User: The target is a DUF2158 domain-containing protein from Armatimonadota, possibly one domain of it: MSDDQGVTPEIKVGDTVWLRTGGVPMTVERVYRATDGNLMVEATYFDGEKDHHGQFLAGDLEVRPRYGDED
The starting binder is a nanobody: QVQLVESGGGVVQPGRSLRLSCAASGSTSSIKRTGWYRQAPGKQRELVASIIVSVGYTNYADSVKGRFTISRDNSKNTMYLQMNSLKPEDTAVYYCYARVLRYLSSSYAELKKYWGQGTQVTVSS

Co-folded model of the target and the binder:
Amino acid sequence: MSDDQGVTPEIKVGDTVWLRTGGVPMTVERVYRATDGNLMVEATYFDGEKDHHGQFLAGDLEVRPRYGDED
Amino acid sequence: QVQLVESGGGVVQPGRSLRLSCAASGSTSSIKRTGWYRQAPGKQRELVASIIVSVGYTNYADSVKGRFTISRDNSKNTMYLQMNSLKPEDTAVYYCYARVLRYLSSSYAELKKYWGQGTQVTVSS
């Protein structure tokens, strides 16, 4: 059985991600399963004062699209 | 492993400019985020500016916004901090840093932070 439920582009530590609703790019620090089973991502961005650590549903994020030699 | 080497610090009068450089060597393709911190005597180290390497997105501390510009050479592993309109409160040791992707196993990775040794900037009349 293929597990297509909850399939998102695989998000890995070090990836650059955005909220699907827009905003600034963030750096993925951690990927983990929450107790409710949701795949979660901790990501950071700097706001001019300090790094913020946000926790996001993986499904709410986009990974960096392909560029350069790829079509 | 990544090695970071800063240069360009010095003593300047208020209102003048300096340009810092940070040359990276080693596993530089694994650098994901890089930038500058500074630490003044008796104060905590603070982030000054950063770049997310994959997309070139830059950000700045509020205290330097509009005066400092971070950049990278397109084809080199060298990062710069252009510091204009320097003030005495900019006096600090400036450190470049990098967050570097490191695989601990085929399934586990971390972002490890590496530091340069620092370069002193002194703004004094």
Where do they meet?

Reply: All structures and binding outcomes here are computed, not measured. Numbering is sequential along each chain, with no antibody scheme.

The site spans target strands and loops. Binder R33 in CDR1 and R99 in CDR3 form salt bridges with target D51 and E29, respectively. CDR2 covers target T16, W18, V24 and P25, framework L47 rests against target F46, and CDR3 leucines reach target V13 and G14. Each step changes the reference, the best binder so far.

User: Does Y57V make the binder bind better?

Reply: No, predicted binding is worse. The CDR2 tyrosine lies against target V24 and P25, while the valine variant has no reliable pose. Valine may be too short to cover that nonpolar patch.

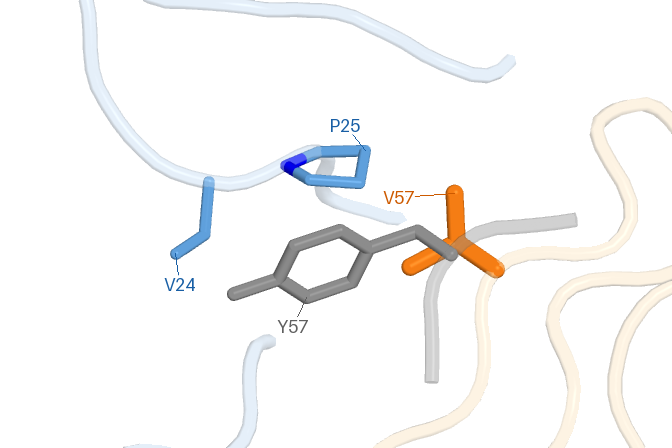
Y57V near target V24 and P25, with the old side chain gray, the new one orange and target residues blue. These views use one predicted model apiece and draw its polar contacts as dashes; the text follows the consensus of the predictions, so the two can differ.

User: Is the V55S, E110R variant a weaker or stronger partner?

Reply: Far weaker, the prediction suggests, and it cannot be placed with confidence. V55 in CDR2 nestles against target T16 and W18, whereas E110 in CDR3 only grazes target V13. Polar serine plausibly sacrifices hydrophobic contact, though either change could be responsible.

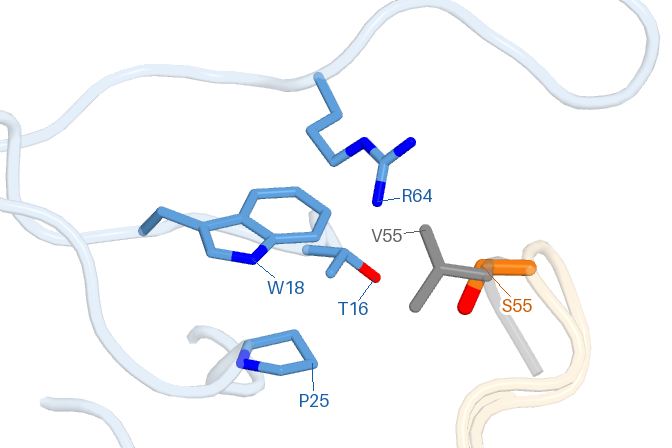
V55S with target T16, W18, P25 and R64.

User: How does Y57A stack up against the reference?

Reply: Behind it in predicted binding, with an uncertain pose. Alanine leaves just a methyl group where the ring meets target V24 and P25, probably too little to cover them.

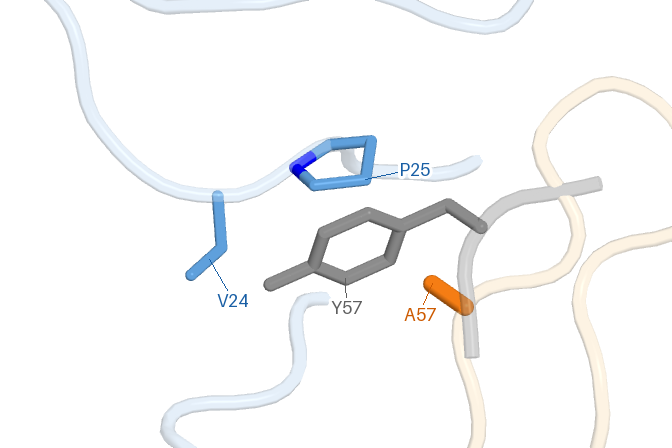
Y57A beside target V24 and P25.

User: Does Y57L improve binding?

Reply: No, computed binding drops, again without a dependable pose. Leucine is larger than valine or alanine yet also falls short, suggesting that target V24 and P25 favor tyrosine's broad, flat ring. The starting design remains the reference.

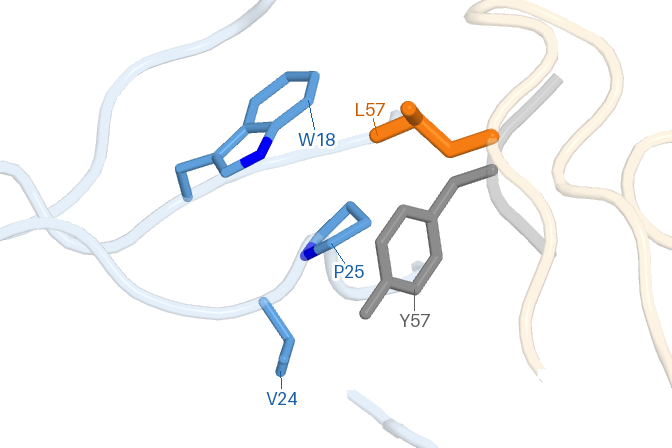
Y57L with target W18, V24 and P25.

User: Do R99K and K112E make a weaker or stronger partner?

Reply: Stronger, by prediction, and both CDR3 changes carry forward. R99 pairs with target E29 alone; K99 lies against E29 and forms salt bridges with both E29 and D51. Binder L111 also gains contact with target V13, while position 112 has no lasting contact before or after. Lysine may fit better between the two acids, but its effect is not isolated.

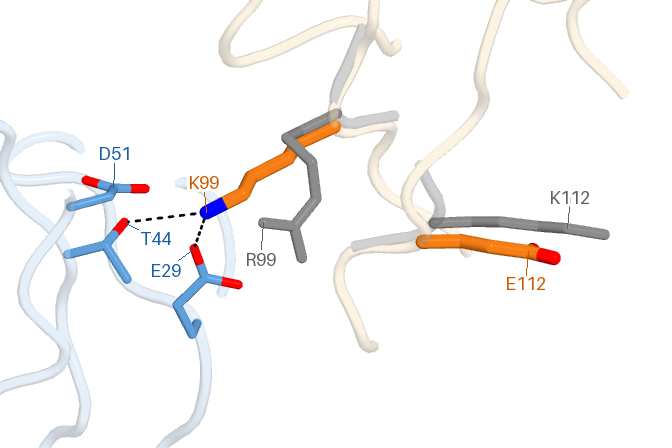
R99K and K112E with target E29, T44 and D51.

User: Where does the K99G, Y103L, E112P variant stand against the reference?

Reply: Far behind in predicted binding, with no trustworthy pose. Glycine removes the charge that pairs with target E29 and D51. Binder Y103 and E112 have no stable contacts to lose, but flexible glycine and rigid proline could also disturb CDR3's shape.

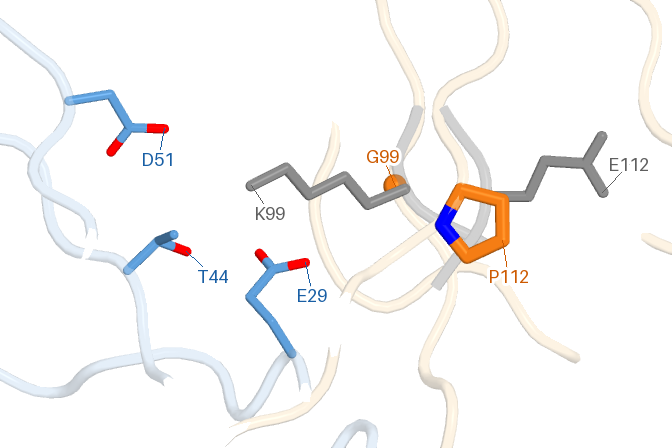
K99G and E112P laid onto the earlier design's pose, with target E29, T44 and D51.

User: Does S50I help the binder bind?

Reply: Yes, predicted binding goes up, and I50 joins the reference. Serine at this CDR2 position only brushes target F46, whereas isoleucine packs against it. Covering the aromatic ring with a nonpolar side chain apparently outweighs a lost hydrogen bond between binder R33 and target T44.

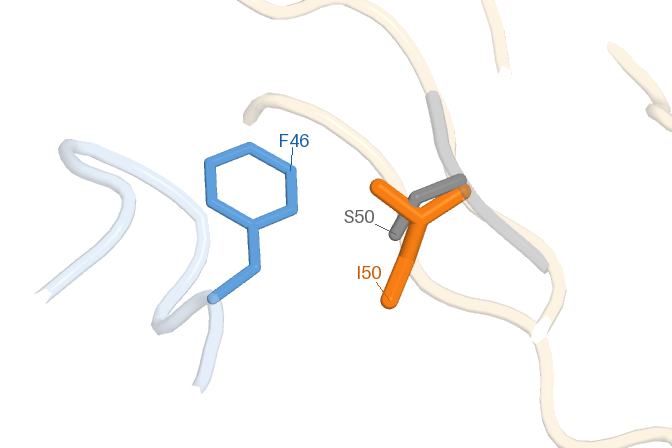
S50I beside target F46.

User: Is the binder weaker or stronger with R33H and V55T?

Reply: Weaker, as modelled. R33's salt bridge to target D51 gives way to histidine's faint contact with target T27. T55 only skims target T16 and W18, where valine sits snugly, and binder K99 loses its packing against target E29. Both the shorter, mostly neutral histidine and the more polar threonine could contribute.

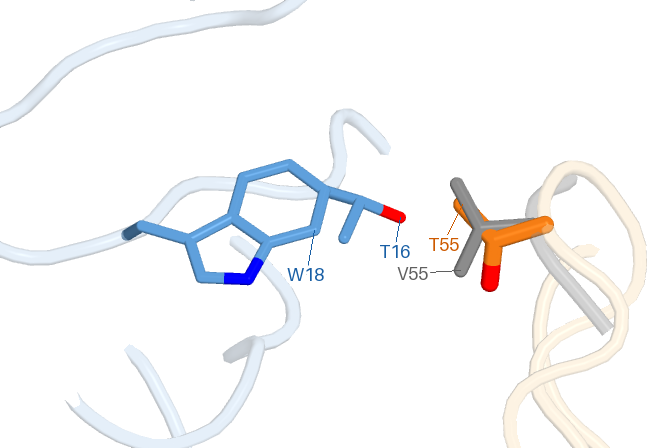
V55T with target T16 and W18.

User: How does L104I with S105G compare with the reference?

Reply: Roughly level in predicted binding, so neither is kept. These CDR3 positions make no steady contact in either form. Elsewhere, binder A109 settles against target V13, and binder D62 approaches the similarly negative target E49.

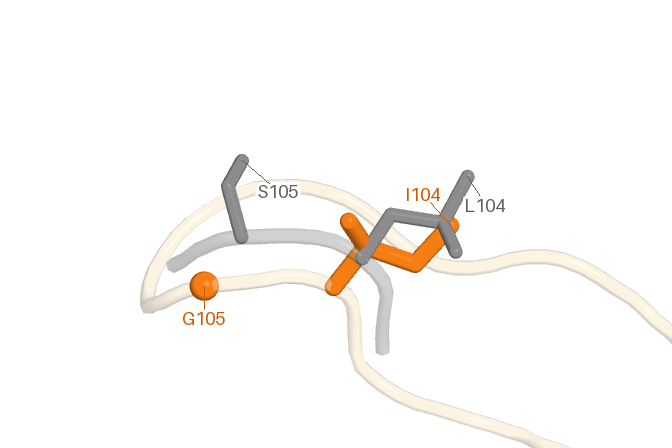
L104I and S105G, with no target residue close enough to draw.

User: Do I50L and A109Q improve binding?

Reply: No, it is predicted to worsen. Leucine still meets target F46, and position 109 in CDR3 still only grazes target V13. Binder R33 gains a hydrogen bond to target T27 and binder N59 gains packing on F46, but binder K99 and L111 lose packing on target E29 and V13, respectively. Leucine's different branching might shift the fit, though glutamine could matter too.

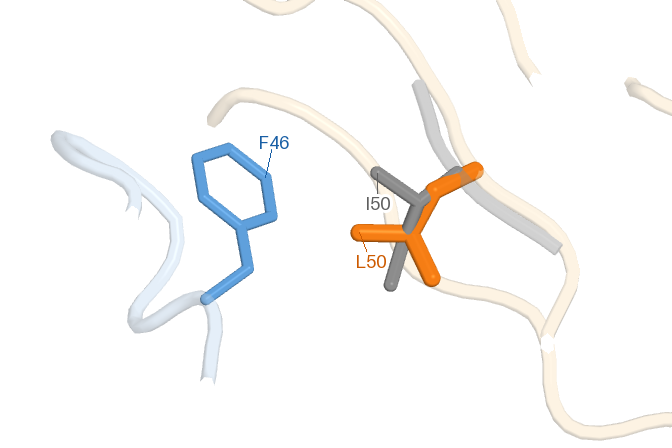
I50L beside target F46.

User: Is the K32D, S54Y variant a weaker or stronger partner?

Reply: Far weaker in the prediction, and the pose shifts. In CDR2, S54's hydrogen bond to target T16 is replaced by tyrosine leaning on target R66. In CDR1, position 32 leaves target G14 and hydrogen-bonds to target T27. Despite some new contacts elsewhere, binder L47, I52 and Y57 lose their packing on target D51, T16 and V24, respectively. Tyrosine may be too bulky for serine's place, but the charge reversal is another possible cause.

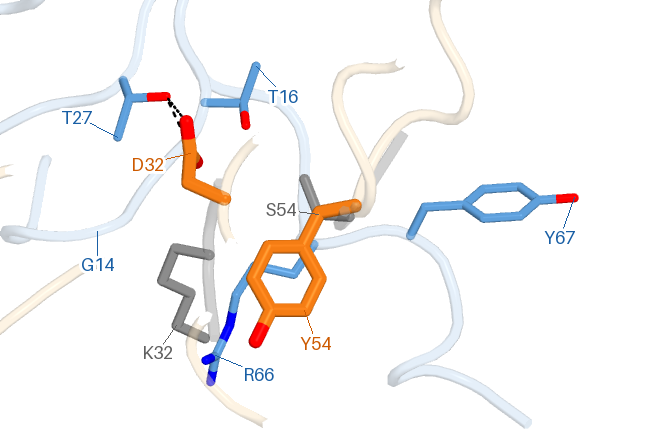
S54Y and K32D with target G14, T16, T27, R66 and Y67.

User: How do K32H, I52Y and K99T together stack up?

Reply: Far behind the reference in computed binding, and in a different pose. Position 32 again trades target G14 for T27. In CDR2, I52 touches target T16 and P25, while tyrosine keeps only P25. T99 loses lysine's salt bridge to target E29 and hydrogen bond to target T44. Lost charge and added bulk are both plausible causes.

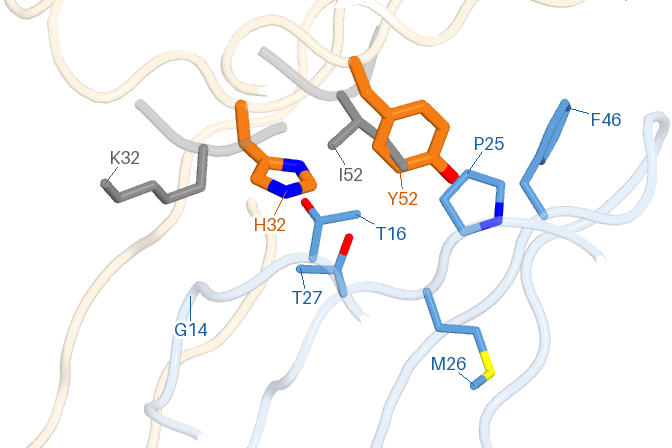
I52Y and K32H with target G14, T16, P25, M26, T27 and F46.

User: Does S107G make it bind better?

Reply: No, predicted binding stays about the same, and the reference stands. Neither residue at this CDR3 position holds on to the target. Binder A109 gains packing against target V13, without evident benefit.

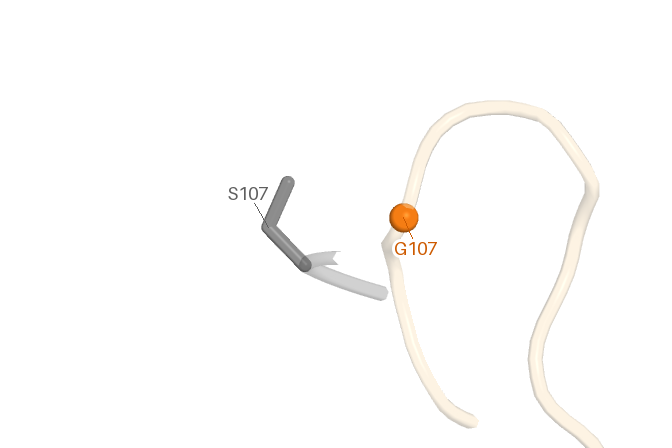
S107G, with no target residue near enough to show.

User: Is L104I alone weaker or stronger?

Reply: Apparently neither, going by the prediction, so it is not kept. Both side chains lack a lasting target contact, which may be why their shape matters little.

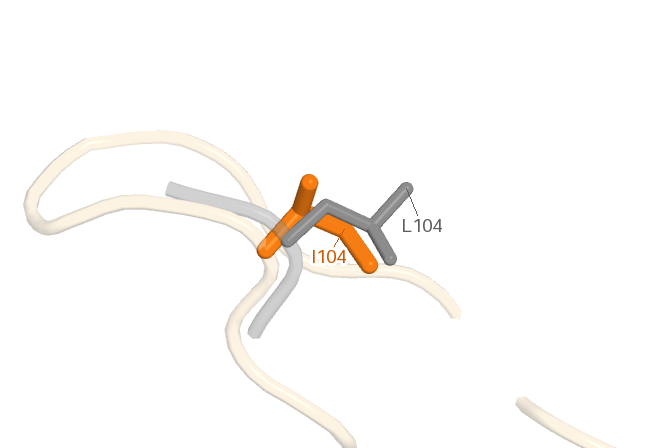
L104I, with no target residue within drawing range.

User: How does R33K with Y57A fare against the reference?

Reply: Behind it in modelled binding. K33 hydrogen-bonds to target T27 and T44 but lacks arginine's salt bridge to target D51, so positive charge alone does not preserve that pairing here. A57 scarcely reaches target P25 and loses V24. Y57A already hurts on its own in the starting design, so lysine's share is unclear.

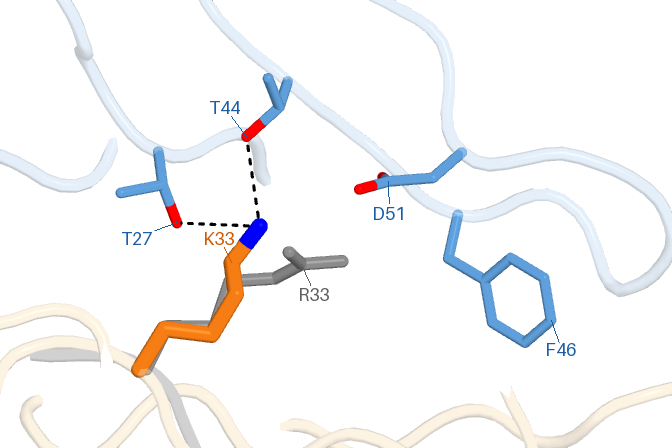
R33K with target T27, T44, F46 and D51.

User: Do Y97V, L104I and Y108V improve binding?

Reply: Yes, predicted binding rises, and all three are kept. None of these CDR3 positions contacts the target steadily before or after, and the only new feature is binder D62 nearing the like-charged target E49. The contacts do not explain the gain. L104I alone makes little difference, which points to the tyrosine replacements or the combination.

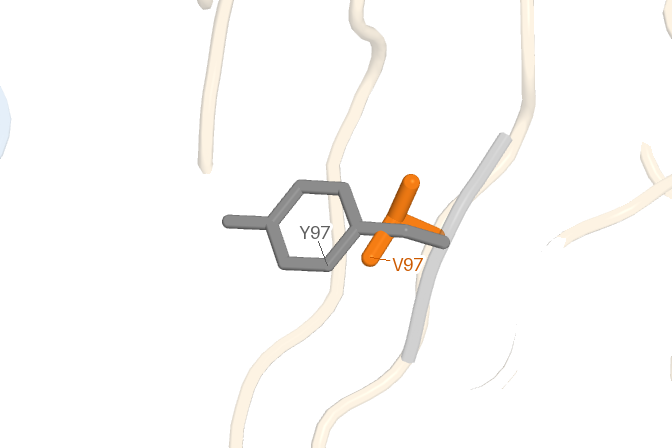
Y97V, with no target residue close enough to draw.

User: Which design is best overall?

Reply: The one carrying S50I, Y97V, R99K, L104I, Y108V and K112E: QVQLVESGGGVVQPGRSLRLSCAASGSTSSIKRTGWYRQAPGKQRELVAIIIVSVGYTNYADSVKGRFTISRDNSKNTMYLQMNSLKPEDTAVYYCVAKVLRYISSSVAELEKYWGQGTQVTVSS
Its predicted binding is far better than the starting design's, and its interface is modelled with moderate confidence.

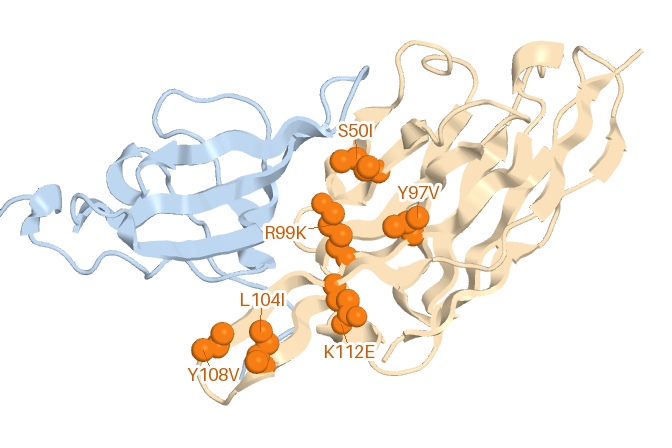
The final complex, with the target pale blue, the binder pale orange and side chains that differ from the start as orange spheres.

User: What does this target want from a binder?

Reply: The predictions favor positive side chains facing target E29 and D51, supplied by binder K99 and R33. They also favor closely fitted nonpolar surfaces in CDR2: I50 on target F46, I52 on target T16 and P25, V55 on target T16 and W18, and the Y57 ring on target V24 and P25. Small, polar S54 adds a hydrogen bond to target T16, while binder L101 and L111 cover target V13. Single changes support I50 and Y57; the other preferences are inferred from contacts and combined changes.

The predictions argue against aliphatic replacements at binder position 57, and against combinations that remove the charge at 33 or 99, put polar residues at 55, or crowd 52 or 54 with tyrosine. CDR3 positions 104, 105 and 107 appear more tolerant.